# Mutating a minibinder against a betaproteobacterial Hpt domain

A histidine, the kind of residue that gives histidine phosphotransfer (Hpt) domains their name, sat in one helix of this site. The target was an Hpt domain-containing protein from unclassified Betaproteobacteria, and the binder was a 92-residue minibinder.

Target sequence: MKSFATVVASEMTRMPPARPHTYNDFDLAAVRDVIGERPDVLLELVMLANKVGGEQMAEVNASAAARDLARLRFAAHNLRNTLTFLHATKAMAVAERVESLATHHEYVIPSELLMQLNVAFEDVLADLSYFFQFES

Starting binder: DDDDEEREVRRAYRRAKRVLKENPDEAMEAVVSFLRAVLGASARARGRRRRRLLRYVRRLAREVDDVSDASTDSQSRFIRELIRVVIRRLAR

Nothing was tested at the bench, so all structures and binding effects here are model predictions. The starting design had no reliable docked position.

## Trial 1: R88S

Binder R88, in helix 4, had no assignable contacts. The modeled complex suggested that R88S did not change binding. The placement stayed uncertain, and the start remained the running best.

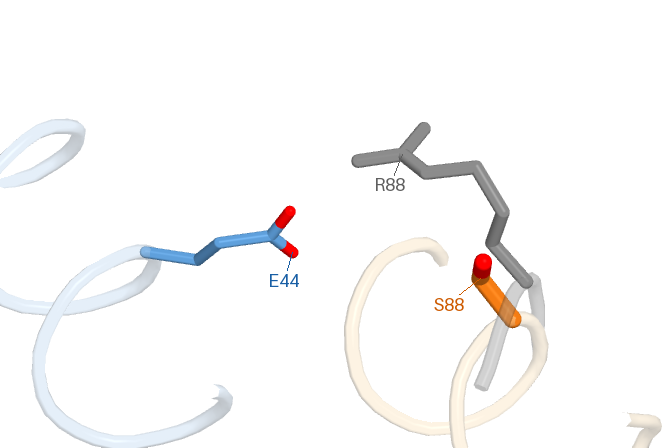
R88S near target E44, with the old side chain gray, the new one orange and target residues blue. Each close-up shows one of several predicted models, with close polar atoms joined by dashes; only those that persist from model to model count as bonds in the text.

## Trial 2: E81D+R88W

These mutations shortened an acid and introduced an aromatic ring in helix 4, where neither original residue had a known partner. E81D+R88W seemed to diminish predicted affinity. No dependable docking emerged to explain why, and both were dropped.

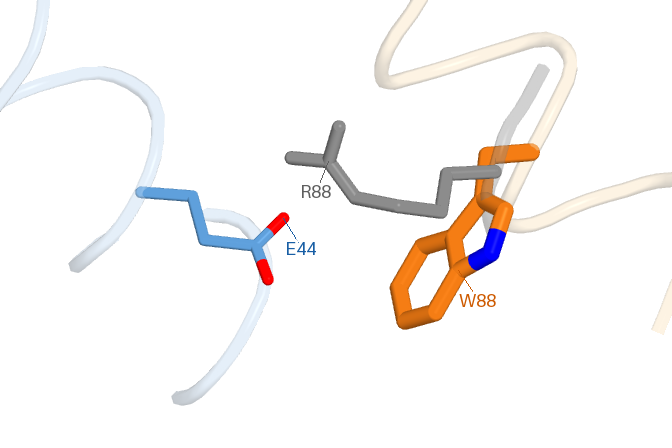
R88W near target E44.

## Trial 3: L39V+L82K

Binder L39 (helix 2) and L82 (helix 4) likewise lacked defined contacts. L39V+L82K presumably made the binder inferior to the running best in modeled binding. Swapping a leucine for a charge can cost hydrophobic packing, but the unsettled complex could not confirm that.

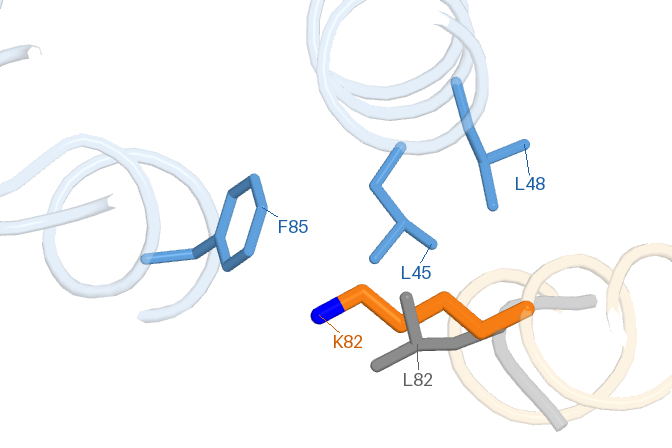
L82K with target L45, L48 and F85.

## Trial 4: L39M+S74T

This paired L39 with loop residue S74, whose partners were also unknown. Calculations indicated that L39M+S74T was neutral toward complex formation. These conservative swaps left the docking unresolved and were not kept.

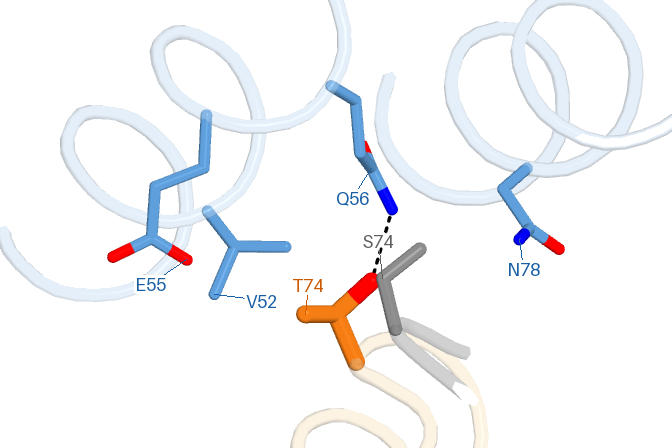
S74T with target V52, E55, Q56 and N78.

## Trial 5: D25K+D73F

Two binder aspartates without established contacts were replaced, in helix 2 and the loop. My guess from the model was that D25K+D73F left binding unchanged. The binder still found no definite position, so the start stood.

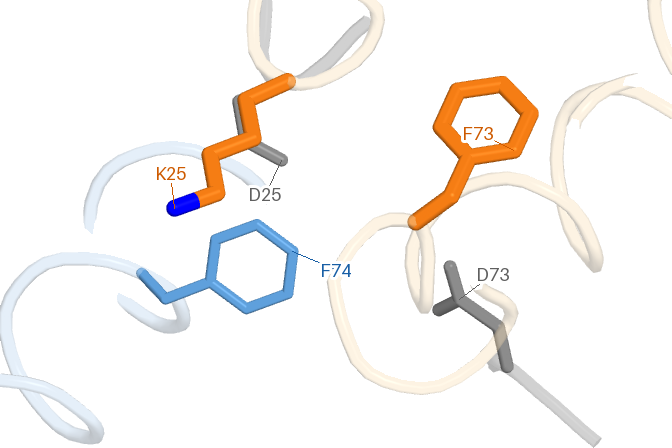
D25K+D73F near target F74, with the old binder laid onto the new pose.

## Trial 6: R77Y+F78V

Binder R77 and F78, early in helix 4, had no trustworthy contacts either. R77Y+F78V gave a looser predicted binder than the running best. The placement was again too uncertain to supply a reason, and the pair was discarded.

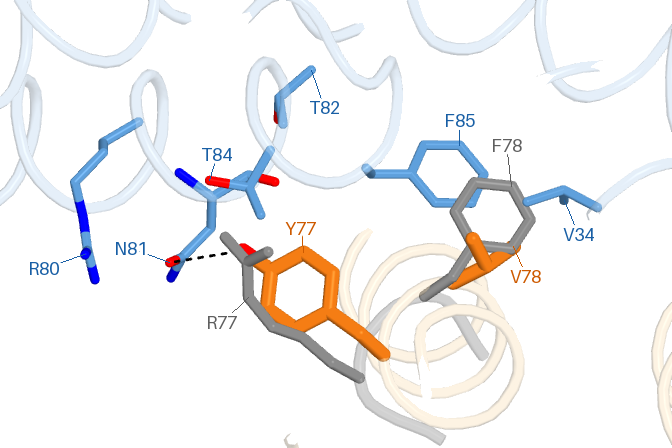
R77Y+F78V with target V34, R80, N81, T82, T84 and F85, the old binder overlaid on the new pose.

## Trial 7: Q75A

Binder Q75 lay in the loop before helix 4, its surroundings undefined. The modeled complex suggested that Q75A tightened binding, and it became the running best. The binder now docked credibly, yet A75 made no lasting target contact. The benefit may have been indirect, perhaps through loop shape.

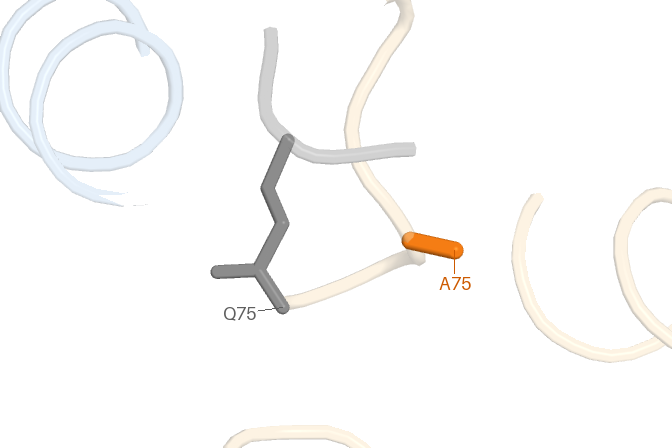
Q75A, with the old binder laid onto the new pose and no target residue near enough to draw.

## Trial 8: R36K

Binder R36, in helix 2, hydrogen-bonded to the backbone of target D33 and V34 and lay against V34 and I35. R36K seemed to leave predicted affinity intact. Lysine instead packed and formed a salt bridge with D33, apparently an even trade. R36 stayed.

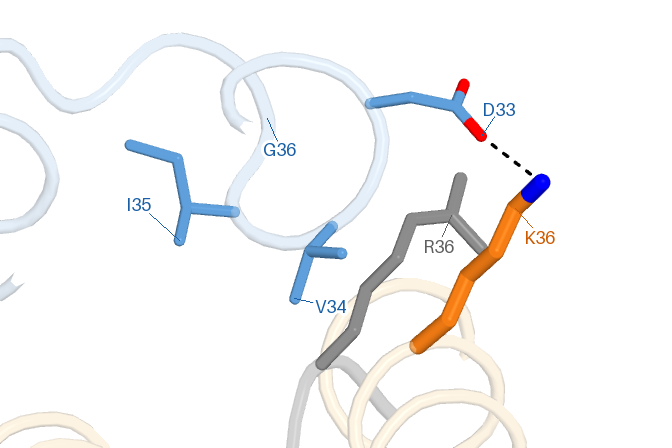
R36K with target D33, V34, I35 and G36.

## Trial 9: F78Y+L82G

Binder F78 nestled among target L48, A49, V52, T82 and F85, while binder L82 touched target L45 and F85. F78Y+L82G presumably made the binder far inferior to the running best in modeled binding. The defined docking vanished. Adding a hydroxyl to a greasy patch and deleting a leucine side chain could each have hurt, but they were not tested separately.

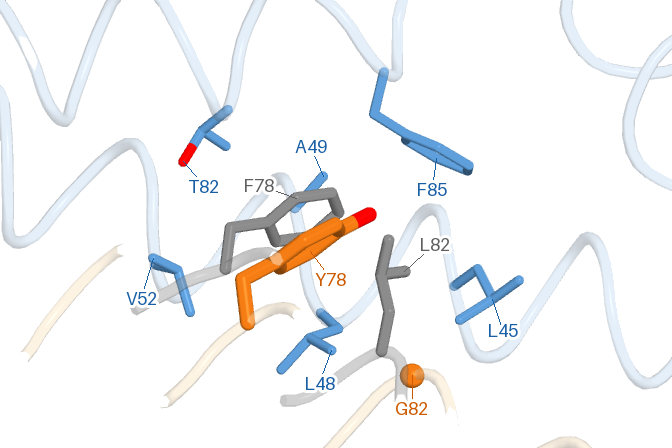
F78Y+L82G with target L45, L48, A49, V52, T82 and F85.

## Trial 10: V32I

Binder V32, in helix 2, rested on target V34. Calculations indicated that V32I disfavored complex formation, so it was rejected. The binder lost its reliable placement, possibly because extra bulk on a stiff, beta-branched side chain fitted poorly.

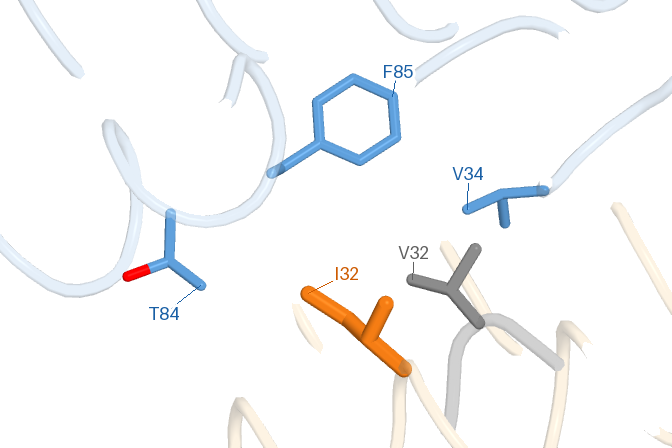
V32I with target V34, T84 and F85.

## Trial 11: A43R+S74G

Binder A43, in helix 2, had no persistent target contact, and S74 only grazed target F74 and H77. My guess from the model was that A43R+S74G strengthened binding, and both were carried forward. R43 packed against target R38 despite their like charges, while G74 held no steady contact. Either added packing or a freer loop might have helped.

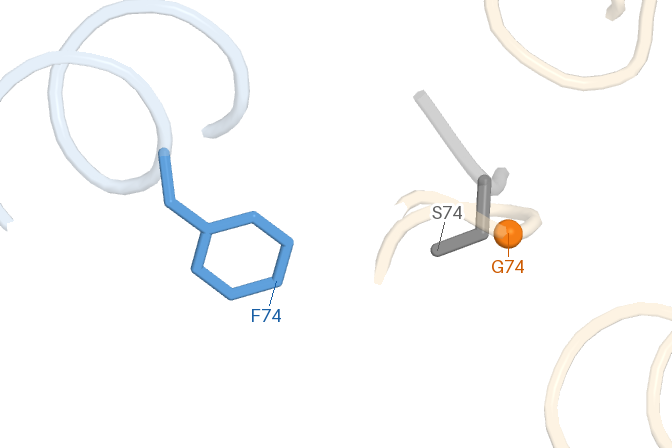
S74G near target F74.

## Trial 12: V32Q+D73P

Binder V32 leaned on target V34, and loop residue D73 brushed target F74. V32Q+D73P gave a much tighter predicted binder and became the running best.

Q32 reached both V34 and F85 of the target, while P73 had no stable partner. Binder M28 gained packing on target F85, and binder D25 formed a salt bridge with target R80, though close to the like-charged E99. A longer, flexible residue at 32 plausibly seated helix 2 better, but proline may also have contributed by stiffening the loop.

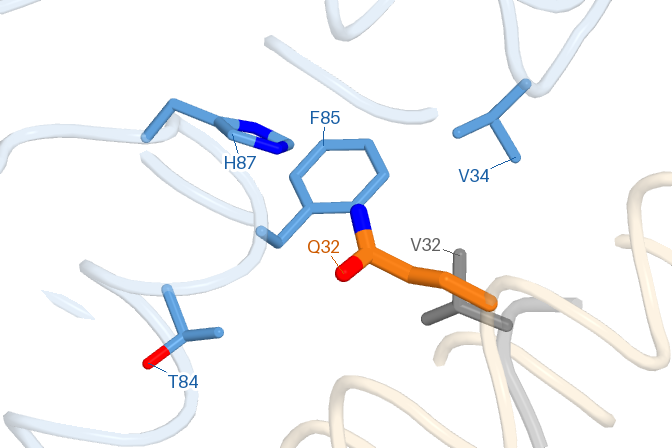
V32Q with target V34, T84, F85 and H87.

## Trial 13: M28Q

Binder M28, in helix 2, packed against target N81, T84 and F85. The modeled complex suggested that M28Q greatly loosened binding. Q28 kept N81 and hydrogen-bonded to target T82, but the binder shifted, losing its D25 salt bridge and its Q32 packing on target V34. With glutamine similar in length, methionine's nonpolar character was probably what mattered.

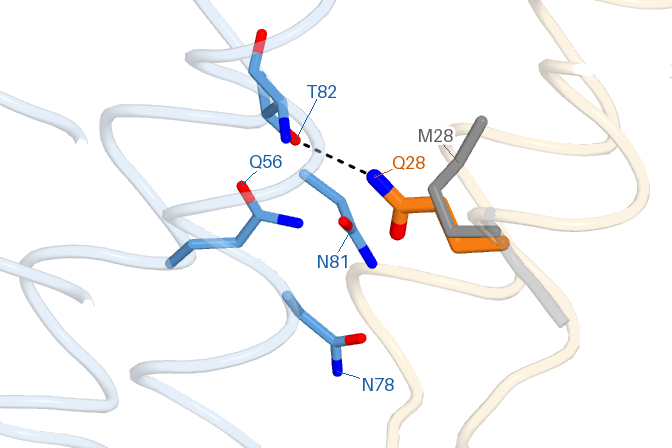
M28Q with target Q56, N78, N81 and T82, the old binder overlaid on the new pose.

## Trial 14: M28Q+I79T

The running best still had M28 on that patch, and its I79, in helix 4, skimmed target N81. M28Q+I79T seemed to diminish predicted affinity sharply. Q28 only grazed methionine's three partners, and T79 held no contact. The D25 salt bridge disappeared, as did binder L39's backbone hydrogen bond to target R38. M28Q alone had caused a large drop, so I79T's share was unclear.

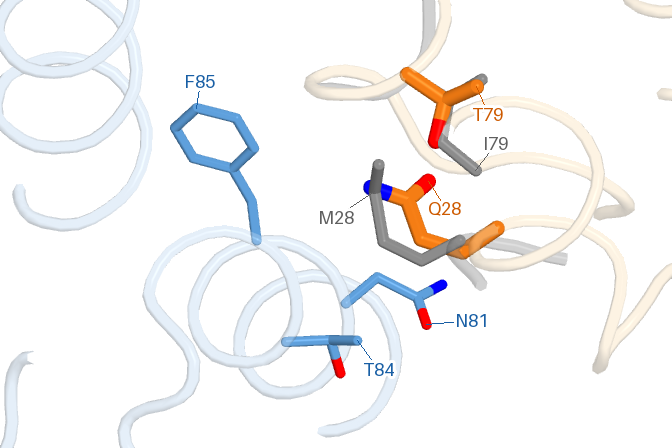
M28Q+I79T with target N81, T84 and F85.

## Trial 15: E29L+R77N

Binder E29, in helix 2, had no regular partner. Binder R77 packed on target V52 and formed a salt bridge with E55, but sat near positive K51. E29L+R77N presumably made the binder superior to the running best in modeled binding, and both were kept. L29 packed on target T84, and N77 hydrogen-bonded to target Q56. New packing and relief from repulsion may together have outweighed the lost salt bridge.

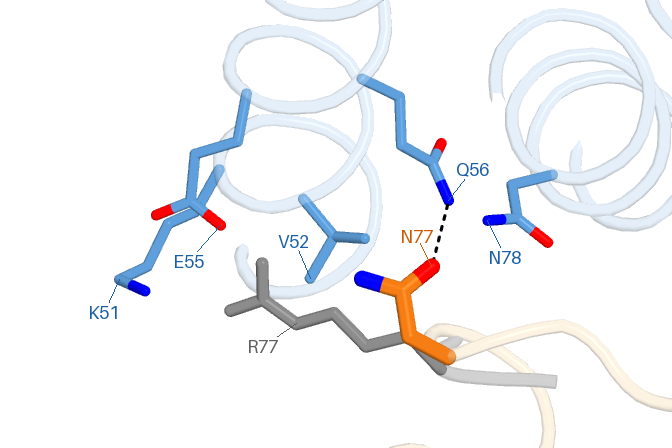
R77N with target K51, V52, E55, Q56 and N78.

## Trial 16: Q32M+S76F

Binder Q32 now touched target V34 and F85 and hydrogen-bonded to the F85 backbone, while loop residue S76 lay against target N78 and N81. Calculations indicated that Q32M+S76F favored complex formation, making it the running best.

M32 packed on target T84 and F85, plausibly offering glutamine's reach with a greasier surface. The backbones of binder F76 and G74 hydrogen-bonded to target N78, and binder N77 packed against it. Binder T72 took over a contact with target F74 that P73 had acquired. The loop apparently resettled, so neither mutation could take sole credit.

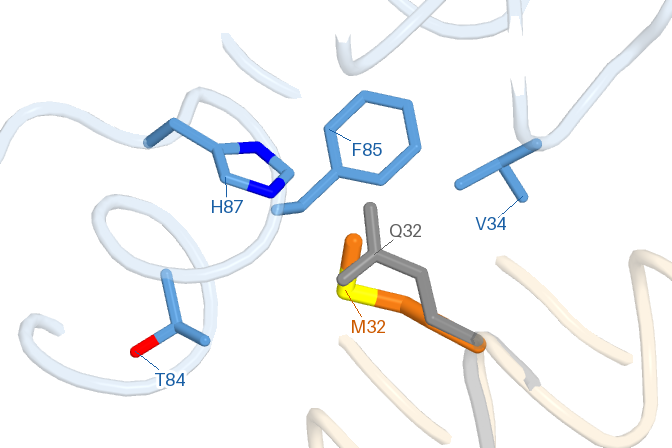
Q32M with target V34, T84, F85 and H87.

## What this target wants from a binder

The overall best carried E29L+V32M+A43R+D73P+S74G+Q75A+S76F+R77N. It had a confidently modeled interface and far better predicted binding than the start.

Final binder: DDDDEEREVRRAYRRAKRVLKENPDEAMLAVMSFLRAVLGASRRARGRRRRRLLRYVRRLAREVDDVSDASTPGAFNFIRELIRVVIRRLAR

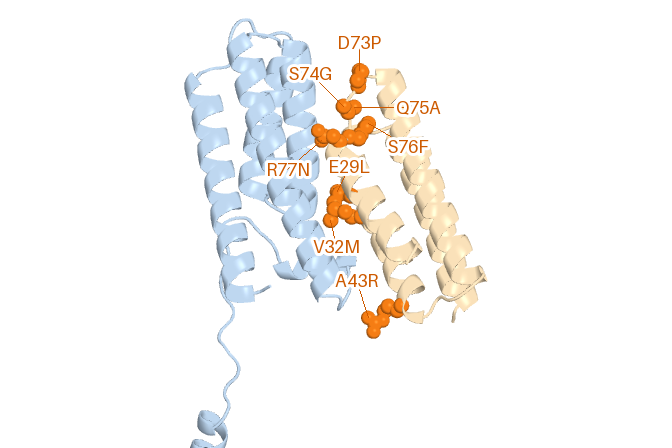
The final complex, with the target pale blue, the binder pale orange and mutated side chains as orange spheres.

The predictions favored nonpolar side chains around target F85. From helix 2, binder M28, L29 and M32 covered the T84–F85 patch, with the clearest evidence for methionine at 28. From helix 4, binder F78 and L82 also met F85 and extended the packing toward target L45, L48, A49 and V52.

At the edges, the models favored complementary charges: binder D25 with target R80, binder R36 with target D33 (lysine served equally), and binder R88 and R89 with target E44, R89 also reaching D40. The loop's preferred form had alanine at 75 and backbone hydrogen bonds to target N78, followed by a neutral, polar residue at 77 facing target Q56.

The predictions argued against glutamine at binder position 28, isoleucine at 32, and altering F78 and L82 together.